Interviewer: A histidine, the only one in bacteriophage lambda head decoration protein D, sits among the loops that form this nanobody's site.

The target sequence is: MPVLYETRRAGDFVLSEANGNLSRESIVIDSGVHLPGTVLGKVTATGKFVALAPAATDGSQTAAAVLRARADATDGDVNAVGYVRLAEVRADLLVWPAGIADEDKTEALQALAGAFLVAR

The starting nanobody is: QVQLQESGGGLVQAGGSLRLSCAASGRTSSVYNMGWFRQAPGKEREFVAAIIWKDGSTYDADSVKGRFAISRDNAKNTVYLQMNSLKPEDTAVYYCAAGVYSVGAIKEEYYNYWGQGTQVTVSS

A model of the two together, with the target as the first chain:
């Protein structure tokens, strides 16, 4: 039984963020169970977020957010909060797809940095 | 809420091939990944292969790389394990599993649903 996902807390990866809600957005998660810190891609056609999928071609191959709190979309879409801009995050607490190549991680972090969401 | 049914196991000569199938039913929309594990007598269950449902990415254990291939049927909720160049050490009960977590496709603890297992026996 994995203890690690039971100890992750909402926003535990955030080092800094802008005042108010400038760094956060309400997002819709479209399937699966995701831990805090999950790097998310956005499906262009639906505007919904899923875990980063480097091999996809629907938009979710490009990192667009980091999930703040655990989200369980197994019974349908759920509303969640994502960090999408103007924040510093702990690189070692980000959650990635199993087996992701280092090059794909670098590319994802560069995409997030384009919105001033910087991993340290 | 997800039921898994394996098929395709049996007795095969070393060097031979076998294809395992796993049909998923029930609330399959919640499934994020599917995989195969195996357990030989007296050993712990070990990872064999997995496929990520969203993008079709696959992962193989080093012990089967180049010999086994996981795949899926896009029209059905079914995954396959093609096993080629079989060796006596591949003898085990093979389990199909499905998980709902986006992380840990190679780790047993992130799989929520398990089939009953199908025996593969490779004779020398």
């Amino acid at each position: 039984m994995p203890v690690l996902y039971e100890t992750r807390r909402a926003g535990d990866f955030v080092l800094s963020e802008a005042n108010g809600n400038l760094s956060r957005e309400s997002i819709v998660i479209d399937s699966g169970v995701h831990l805090p810190g999950t790097v998310l891609g956005k499906v262009t056609a639906t505007g919904k977020f899923v875990a980063l999928a480097p091999a996809a071609t629907d938009g979710s191959q490009t990192a667009a957010a980091v999930l703040r709190a655990r989200a369980d979309a197994t019974d349908g879409d759920v509303n969640a909060v994502g960090y999408v801009r103007l924040a510093e995050v702990r690189a070692d607490l980000l959650v990635w797809p199993a087996g992701i190549a280092d090059e794909d991680k670098t590319e994802a972090l560069q995409a997030l940095a384009g919105a001033f969401l910087v991993a340290r | 809420q997800v039921q898994l049914q394996e098929s395709g196991g049996g007795l095969v000569q070393a060097g031979g091939s076998l294809r395992l199938s796993c049909a998923a039913s029930g609330r399959t929309s919640s499934v994020y990944n599917m995989g195969w594990f195996r357990q030989a007598p007296g050993k712990e269950r070990e990872f064999v292969a997995a496929i990520i449902w969203k993008d079709g990415s696959t992962y193989d254990a080093d012990s089967v790389k180049g010999r086994f291939a996981i795949s899926r049927d896009n029209a059905k909720n079914t995954v396959y394990l093609q096993m080629n160049s079989l060796k006596p050490e591949d003898t085990a009960v093979y389990y199909c599993a499905a998980g709902v977590y986006s992380v840990g496709a190679i780790k047993e603890e992130y799989y929520n649903y398990w089939g009953q297992g199908t025996q593969v026996t490779v004779s020398s």

How should we read what follows?

Designer: The structures and their effects on binding may look plausible, but all are computed, not measured. Numbering runs sequentially along each chain and follows no antibody scheme.

At the start, the binder's CDR3 pairs its backbone with target V33 through V100 and S102, and S102 also hydrogen-bonds to that histidine, H34. In CDR1, binder Y32 lies against H34, while R27 forms a salt bridge with target D75. CDR2 adds another, from binder K54 to target D58. Each new design is compared with the working design, the best one so far.

Interviewer: What does S57G in CDR2 do?

Designer: Predicted affinity is about unchanged, so the starting nanobody remains the working design. The serine only grazes target A55, and glycine makes no lasting contact. This side chain seems to contribute little.

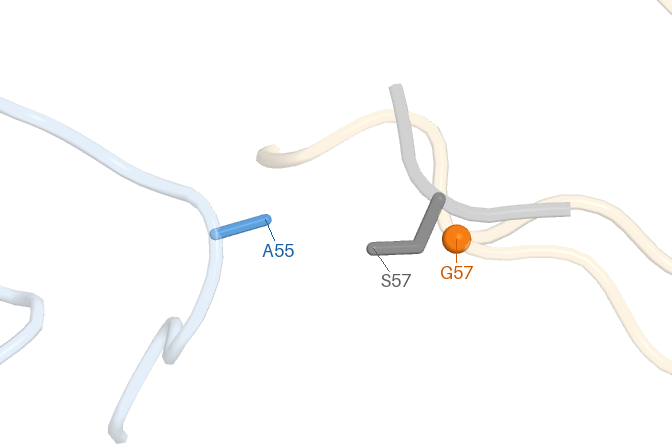
The S57G swap near target A55, with the old side chain in gray, the new in orange and target residues in blue. Here and below, any dashes link polar atoms that lie close in one sampled model; the description keeps to bonds found in a majority of the models.

Interviewer: And S102V/G104A, in CDR3?

Designer: That design ranks far lower and is dropped. Binder S102 normally bonds to target V33 and H34, while G104 brushes target A98. The variant cannot be placed reliably, so its contacts are unknown. Valine lacks serine's hydroxyl and alanine restricts the backbone more than glycine, so either swap could be responsible.

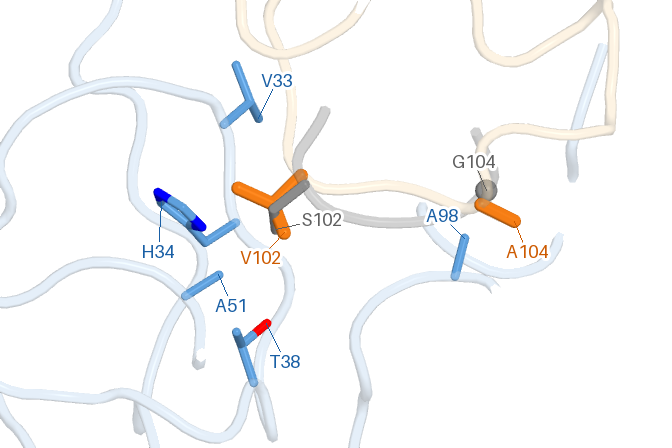
S102V/G104A laid onto the earlier design's pose, with target V33, H34 and A98.

Interviewer: What happens with Y32M in CDR1?

Designer: It is predicted to weaken binding, so tyrosine stays. Its ring rests against target S31, G32, H34 and A51, and it hydrogen-bonds to the A51 backbone. Methionine keeps only G32. Binder V100 also loses target T74, and binder V103 loses target L35, which suggests that the tyrosine helps seat CDR3 too.

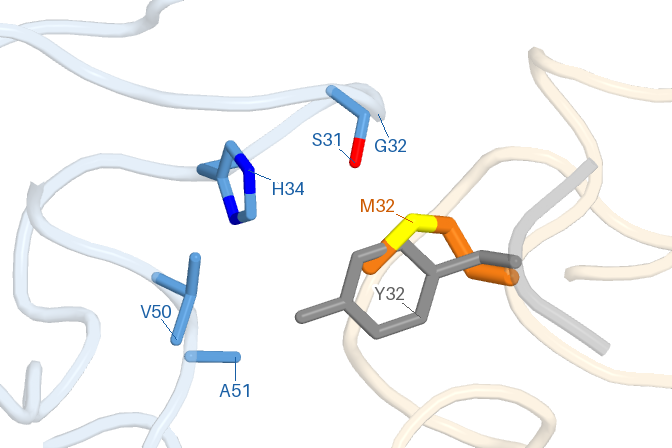
Y32M beside target S31, G32, H34 and A51.

Interviewer: How does S57P fare?

Designer: Predicted affinity decreases, and serine is retained. Proline has no stable target contact, and nearby the binder loses the salt bridge from K54 to target D58 and the packing of D55 against target A55. Since glycine is tolerated here, the likely trouble is proline's rigid backbone reshaping CDR2.

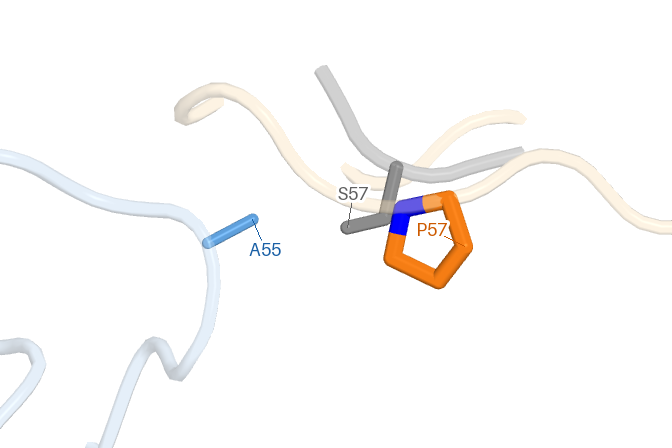
S57P near target A55.

Interviewer: What about V100A/A105G in CDR3?

Designer: The pair ranks higher and becomes the working design. Binder A100 keeps the backbone bond to target V33 but gives up valine's packing against V33 and T74. Position 105 skims target A98 either way, and binder Y59 loses its hydrogen bond to the A98 backbone. These contacts don't explain the gain.

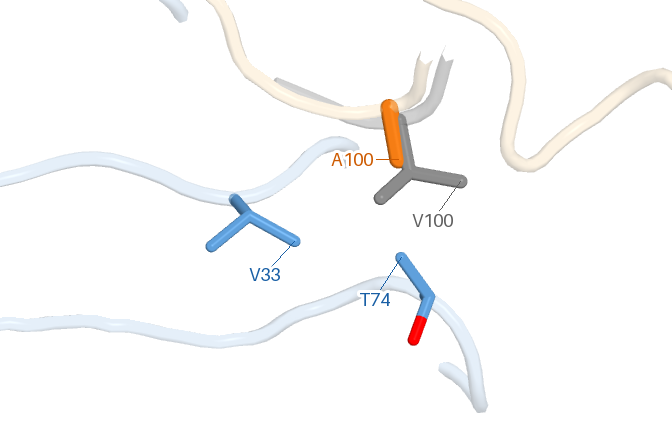
V100A with target V33 and T74.

Interviewer: Then K54R/A100V changes CDR2 and puts the valine back. What follows?

Designer: Predicted affinity increases, so the working design now carries R54, V100 and G105. Arginine keeps lysine's salt bridge to target D58 and its contact with V50, though not with A53 in this model. Valine recovers its packing against target V33 and T74. Either could help, and their shares cannot be separated.

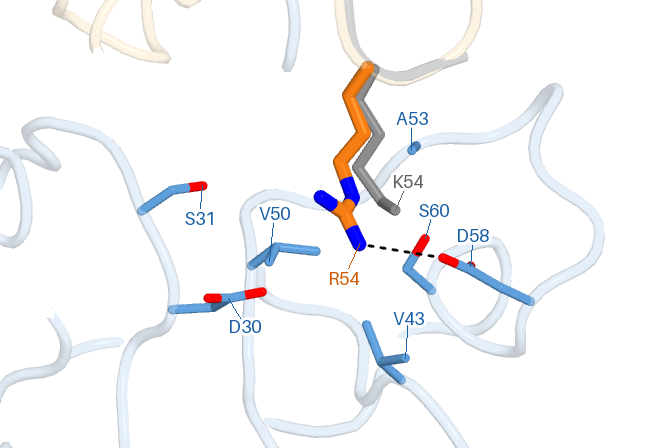
K54R among target V50, A53, D58 and S60.

Interviewer: What is the result of R54W/Y101M?

Designer: It is expected to reduce affinity sharply, and neither swap is kept. In the working design, R54 pairs with target D58, and Y101 in CDR3 lies against target V33 and L35. No trustworthy arrangement emerges for the variant. Losing the charge, adding a bulky indole or removing the tyrosine ring could each matter.

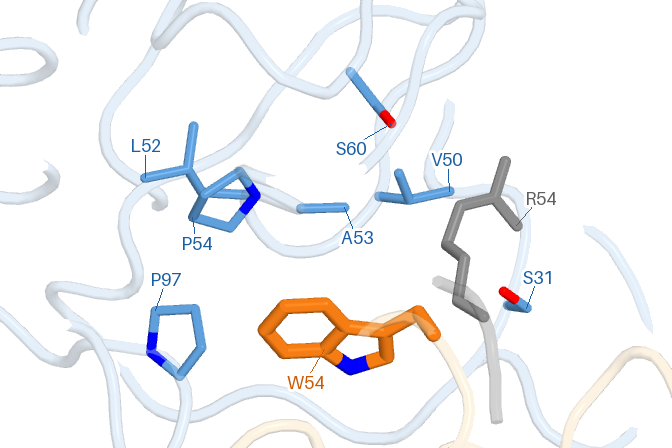
R54W with target V50, L52, A53 and P97.

Interviewer: And V100K/K107N, both in CDR3?

Designer: It ranks about level, so the working design stands. Lysine at 100 preserves the backbone bond to target V33 and the packing against V33 and T74, presumably through the hydrocarbon part of its side chain. Binder position 107 makes no persistent contact as either residue.

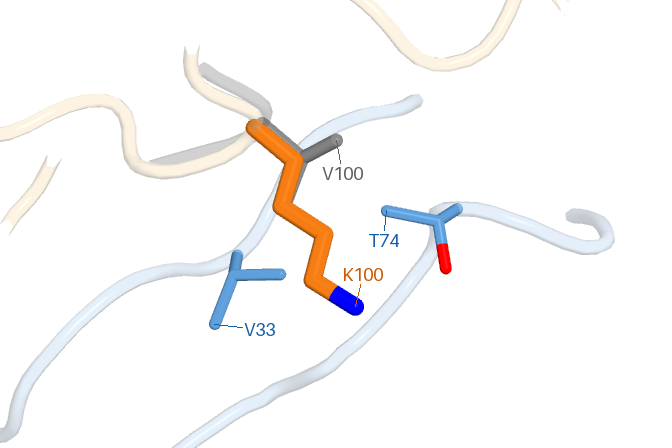
V100K beside target V33 and T74.

Interviewer: What does I52Y do in CDR2?

Designer: It is predicted to strengthen binding greatly and joins the working design. Isoleucine hardly reaches target P97 and A98. Tyrosine settles against target L52, A53 and P97 and hydrogen-bonds to the L52 backbone. A long ring with a polar tip appears to suit this patch of nonpolar side chains and accessible backbone. New hydrogen bonds also appear elsewhere, from binder S30 to the target G32 backbone and from binder Y101 to target R70.

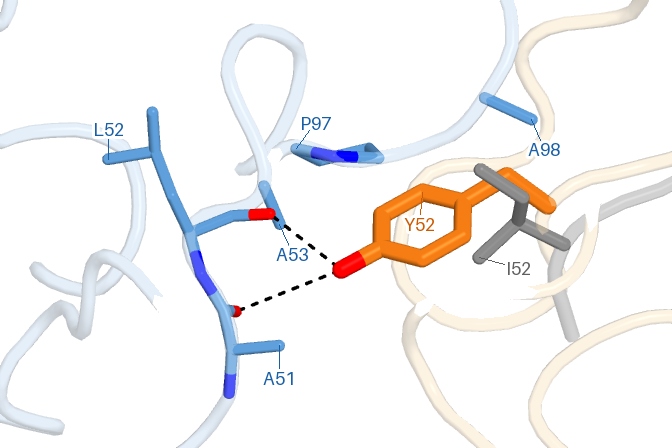
I52Y among target L52, A53, P97 and A98.

Interviewer: How does Y52V/Y59W compare?

Designer: Predicted affinity decreases steeply, and both tyrosines stay. Valine at 52 merely brushes target A98, and the hydrogen bonds from binder S30 and Y101 vanish, although binder R27 gains packing against target D75. Tryptophan at 59 covers target A98 and G99 as tyrosine does. That points toward position 52, without isolating it.

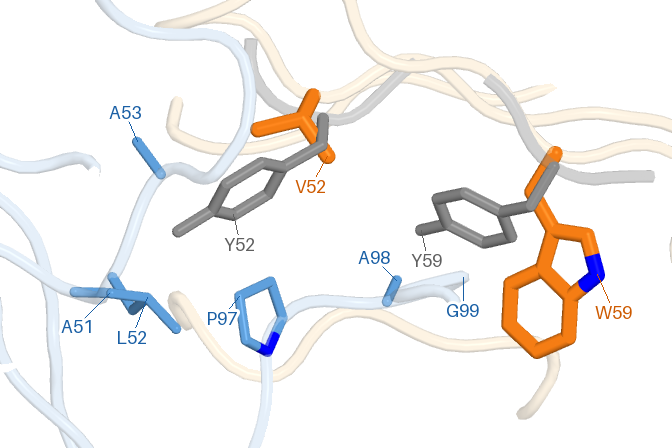
Y52V/Y59W with target L52, A53, P97, A98 and G99.

Interviewer: And Y52M by itself?

Designer: It ranks lower and is set aside. Methionine still reaches target A53 and P97, but loses both the packing and the hydrogen bond at target L52. The bonds from binder S30 and Y101 disappear as well. A flexible hydrophobic chain apparently does only part of tyrosine's job.

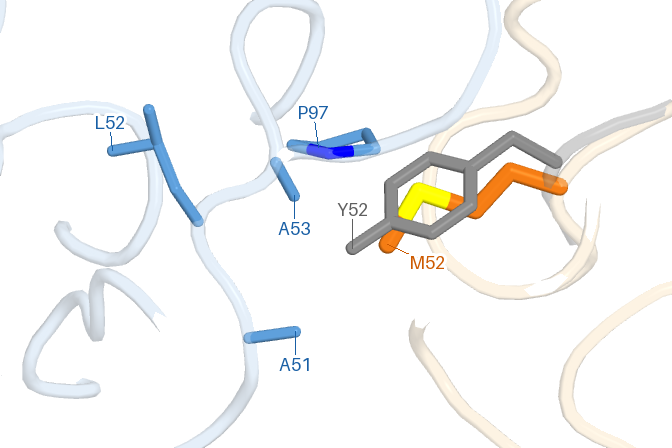
Y52M beside target L52, A53 and P97.

Interviewer: What about two leucines in CDR2, R54L/D55L?

Designer: They are predicted to weaken binding considerably, so the working design is unchanged. Binder position 54 exchanges the target D58 salt bridge and contacts with V50 and A53 for a contact with A51. Position 55 leaves target A53, A55 and A56, including a hydrogen bond to the A55 backbone, for P54, P97, G99 and I100.

The binder seems to shift. Its S57 and Y59 gain bonds to the target A98 backbone, but its R27 loses target D75 and its Y32 loses target A51. The polar pair may help hold the loops in register.

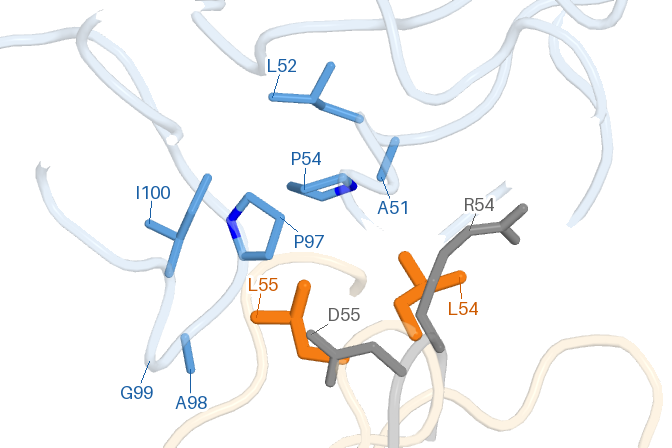
R54L/D55L with the old binder laid onto the new pose, showing target A51, P54, P97, G99 and I100.

Interviewer: Where does Y32I/Y52G land?

Designer: It ranks far lower and is discarded. Isoleucine at 32 touches only target G32, giving up H34 and A51, and glycine at 52 holds no contact. Binder Y101 loses target R70 and picks up P2 and Y5, hinting at an altered fit. Replacing either tyrosine alone with methionine lowers the rank, so both swaps plausibly contribute.

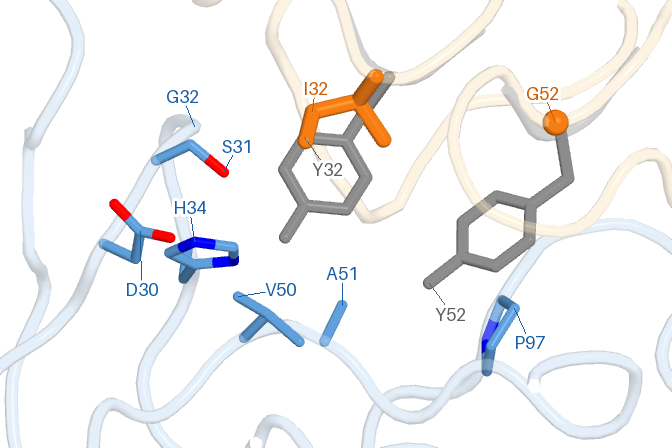
Y32I/Y52G with target G32, H34, A51 and P97.

Interviewer: What comes of Y32F/Y101L?

Designer: The pair is expected to reduce affinity and is not carried forward. Phenylalanine lies against target S31, G32 and H34 but loses A51 and its backbone hydrogen bond. Leucine keeps target V33 but cannot bond to R70 as tyrosine does. A new salt bridge from binder R54 to target D30 evidently doesn't compensate. Both swaps remove a hydroxyl, and either loss may account for the drop.

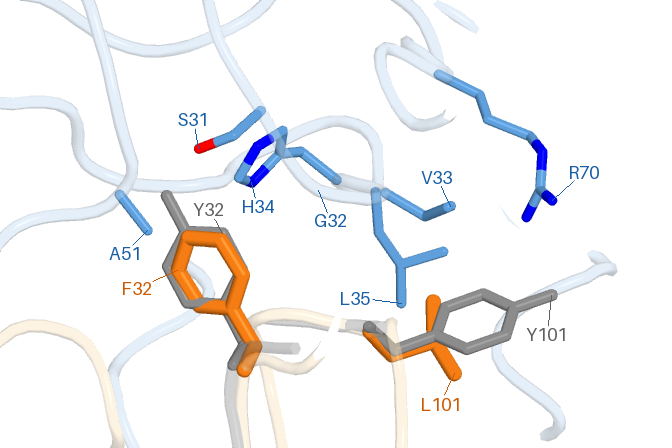
Y32F/Y101L with target G32, V33, H34, A51 and R70.

Interviewer: And D55V/G105V?

Designer: Predicted affinity decreases, so D55 and G105 remain. Valine at 55 retains target A53 but loses A56 and A55, backbone bond included. Position 105 still only grazes target A98. Binder Y52 switches its hydrogen bond from target L52 to A98, binder S30 loses its bond to target G32, and binder R54 gains one to target S60. The direct losses are at 55, though valine at 105 could also strain CDR3.

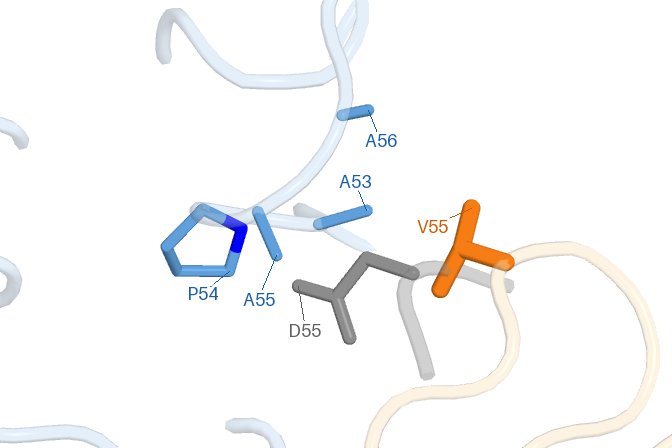
D55V beside target A53, P54, A55 and A56.

Interviewer: What does R54Y do?

Designer: It ranks lower, and arginine stays. Tyrosine contacts target V50, A53, A56 and D58 and hydrogen-bonds to D58, but the salt bridge is gone. Broader packing seems a poor trade for a positive charge facing that aspartate.

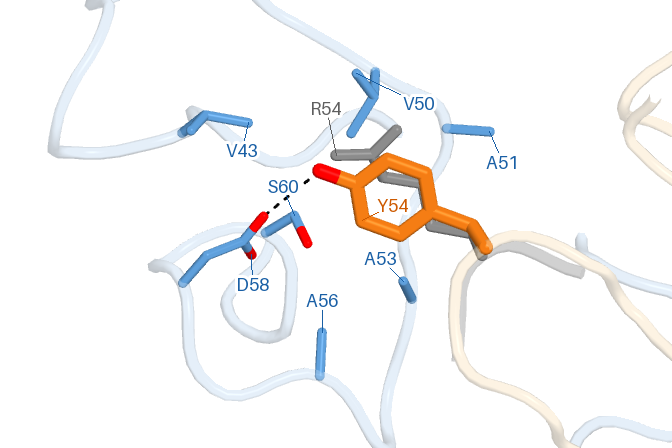
R54Y among target V50, A53, A56 and D58.

Interviewer: Which design comes out best overall?

Designer: The one carrying I52Y/K54R/A105G. It ranks far higher than the start, and its interface is predicted with confidence.

Its sequence is: QVQLQESGGGLVQAGGSLRLSCAASGRTSSVYNMGWFRQAPGKEREFVAAIYWRDGSTYDADSVKGRFAISRDNAKNTVYLQMNSLKPEDTAVYYCAAGVYSVGGIKEEYYNYWGQGTQVTVSS

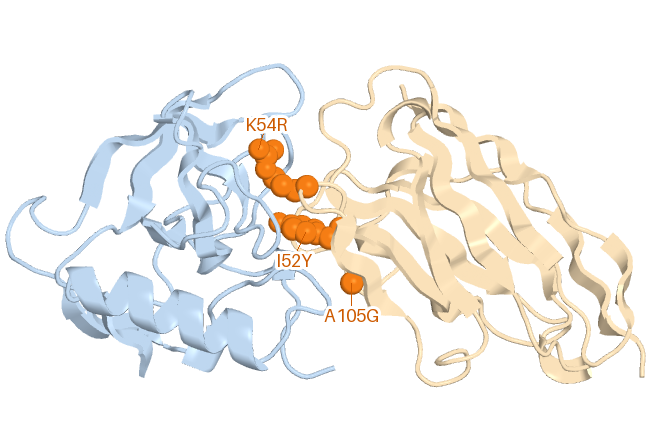
The whole final complex, with the target in pale blue, the binder in pale orange and side chains that differ from the start as orange spheres.

Interviewer: So what does this target want from a binder?

Designer: The predictions favor tyrosines at binder positions 32 and 52, where each combines ring packing with a hydrogen bond to the target backbone, at A51 and L52 respectively. They also favor a positive residue at 54 facing target D58, although arginine's advantage over lysine is not isolated.

With less certainty, because the evidence comes from paired swaps, they favor binder D55 beside target A55, Y101 reaching target R70, and S102 bonding to target H34. Glycine at 105 is retained, but its own contribution is unclear. Binder position 100 is more permissive, keeping its backbone bond to target V33 as valine, alanine or lysine.

The predictions argue against proline at 57, nonaromatic replacements at 32 or 52, and hydrophobic replacements for the charged pair at 54 and 55. On this surface, they tend to reward packing that comes with a well-placed hydrogen bond or charge.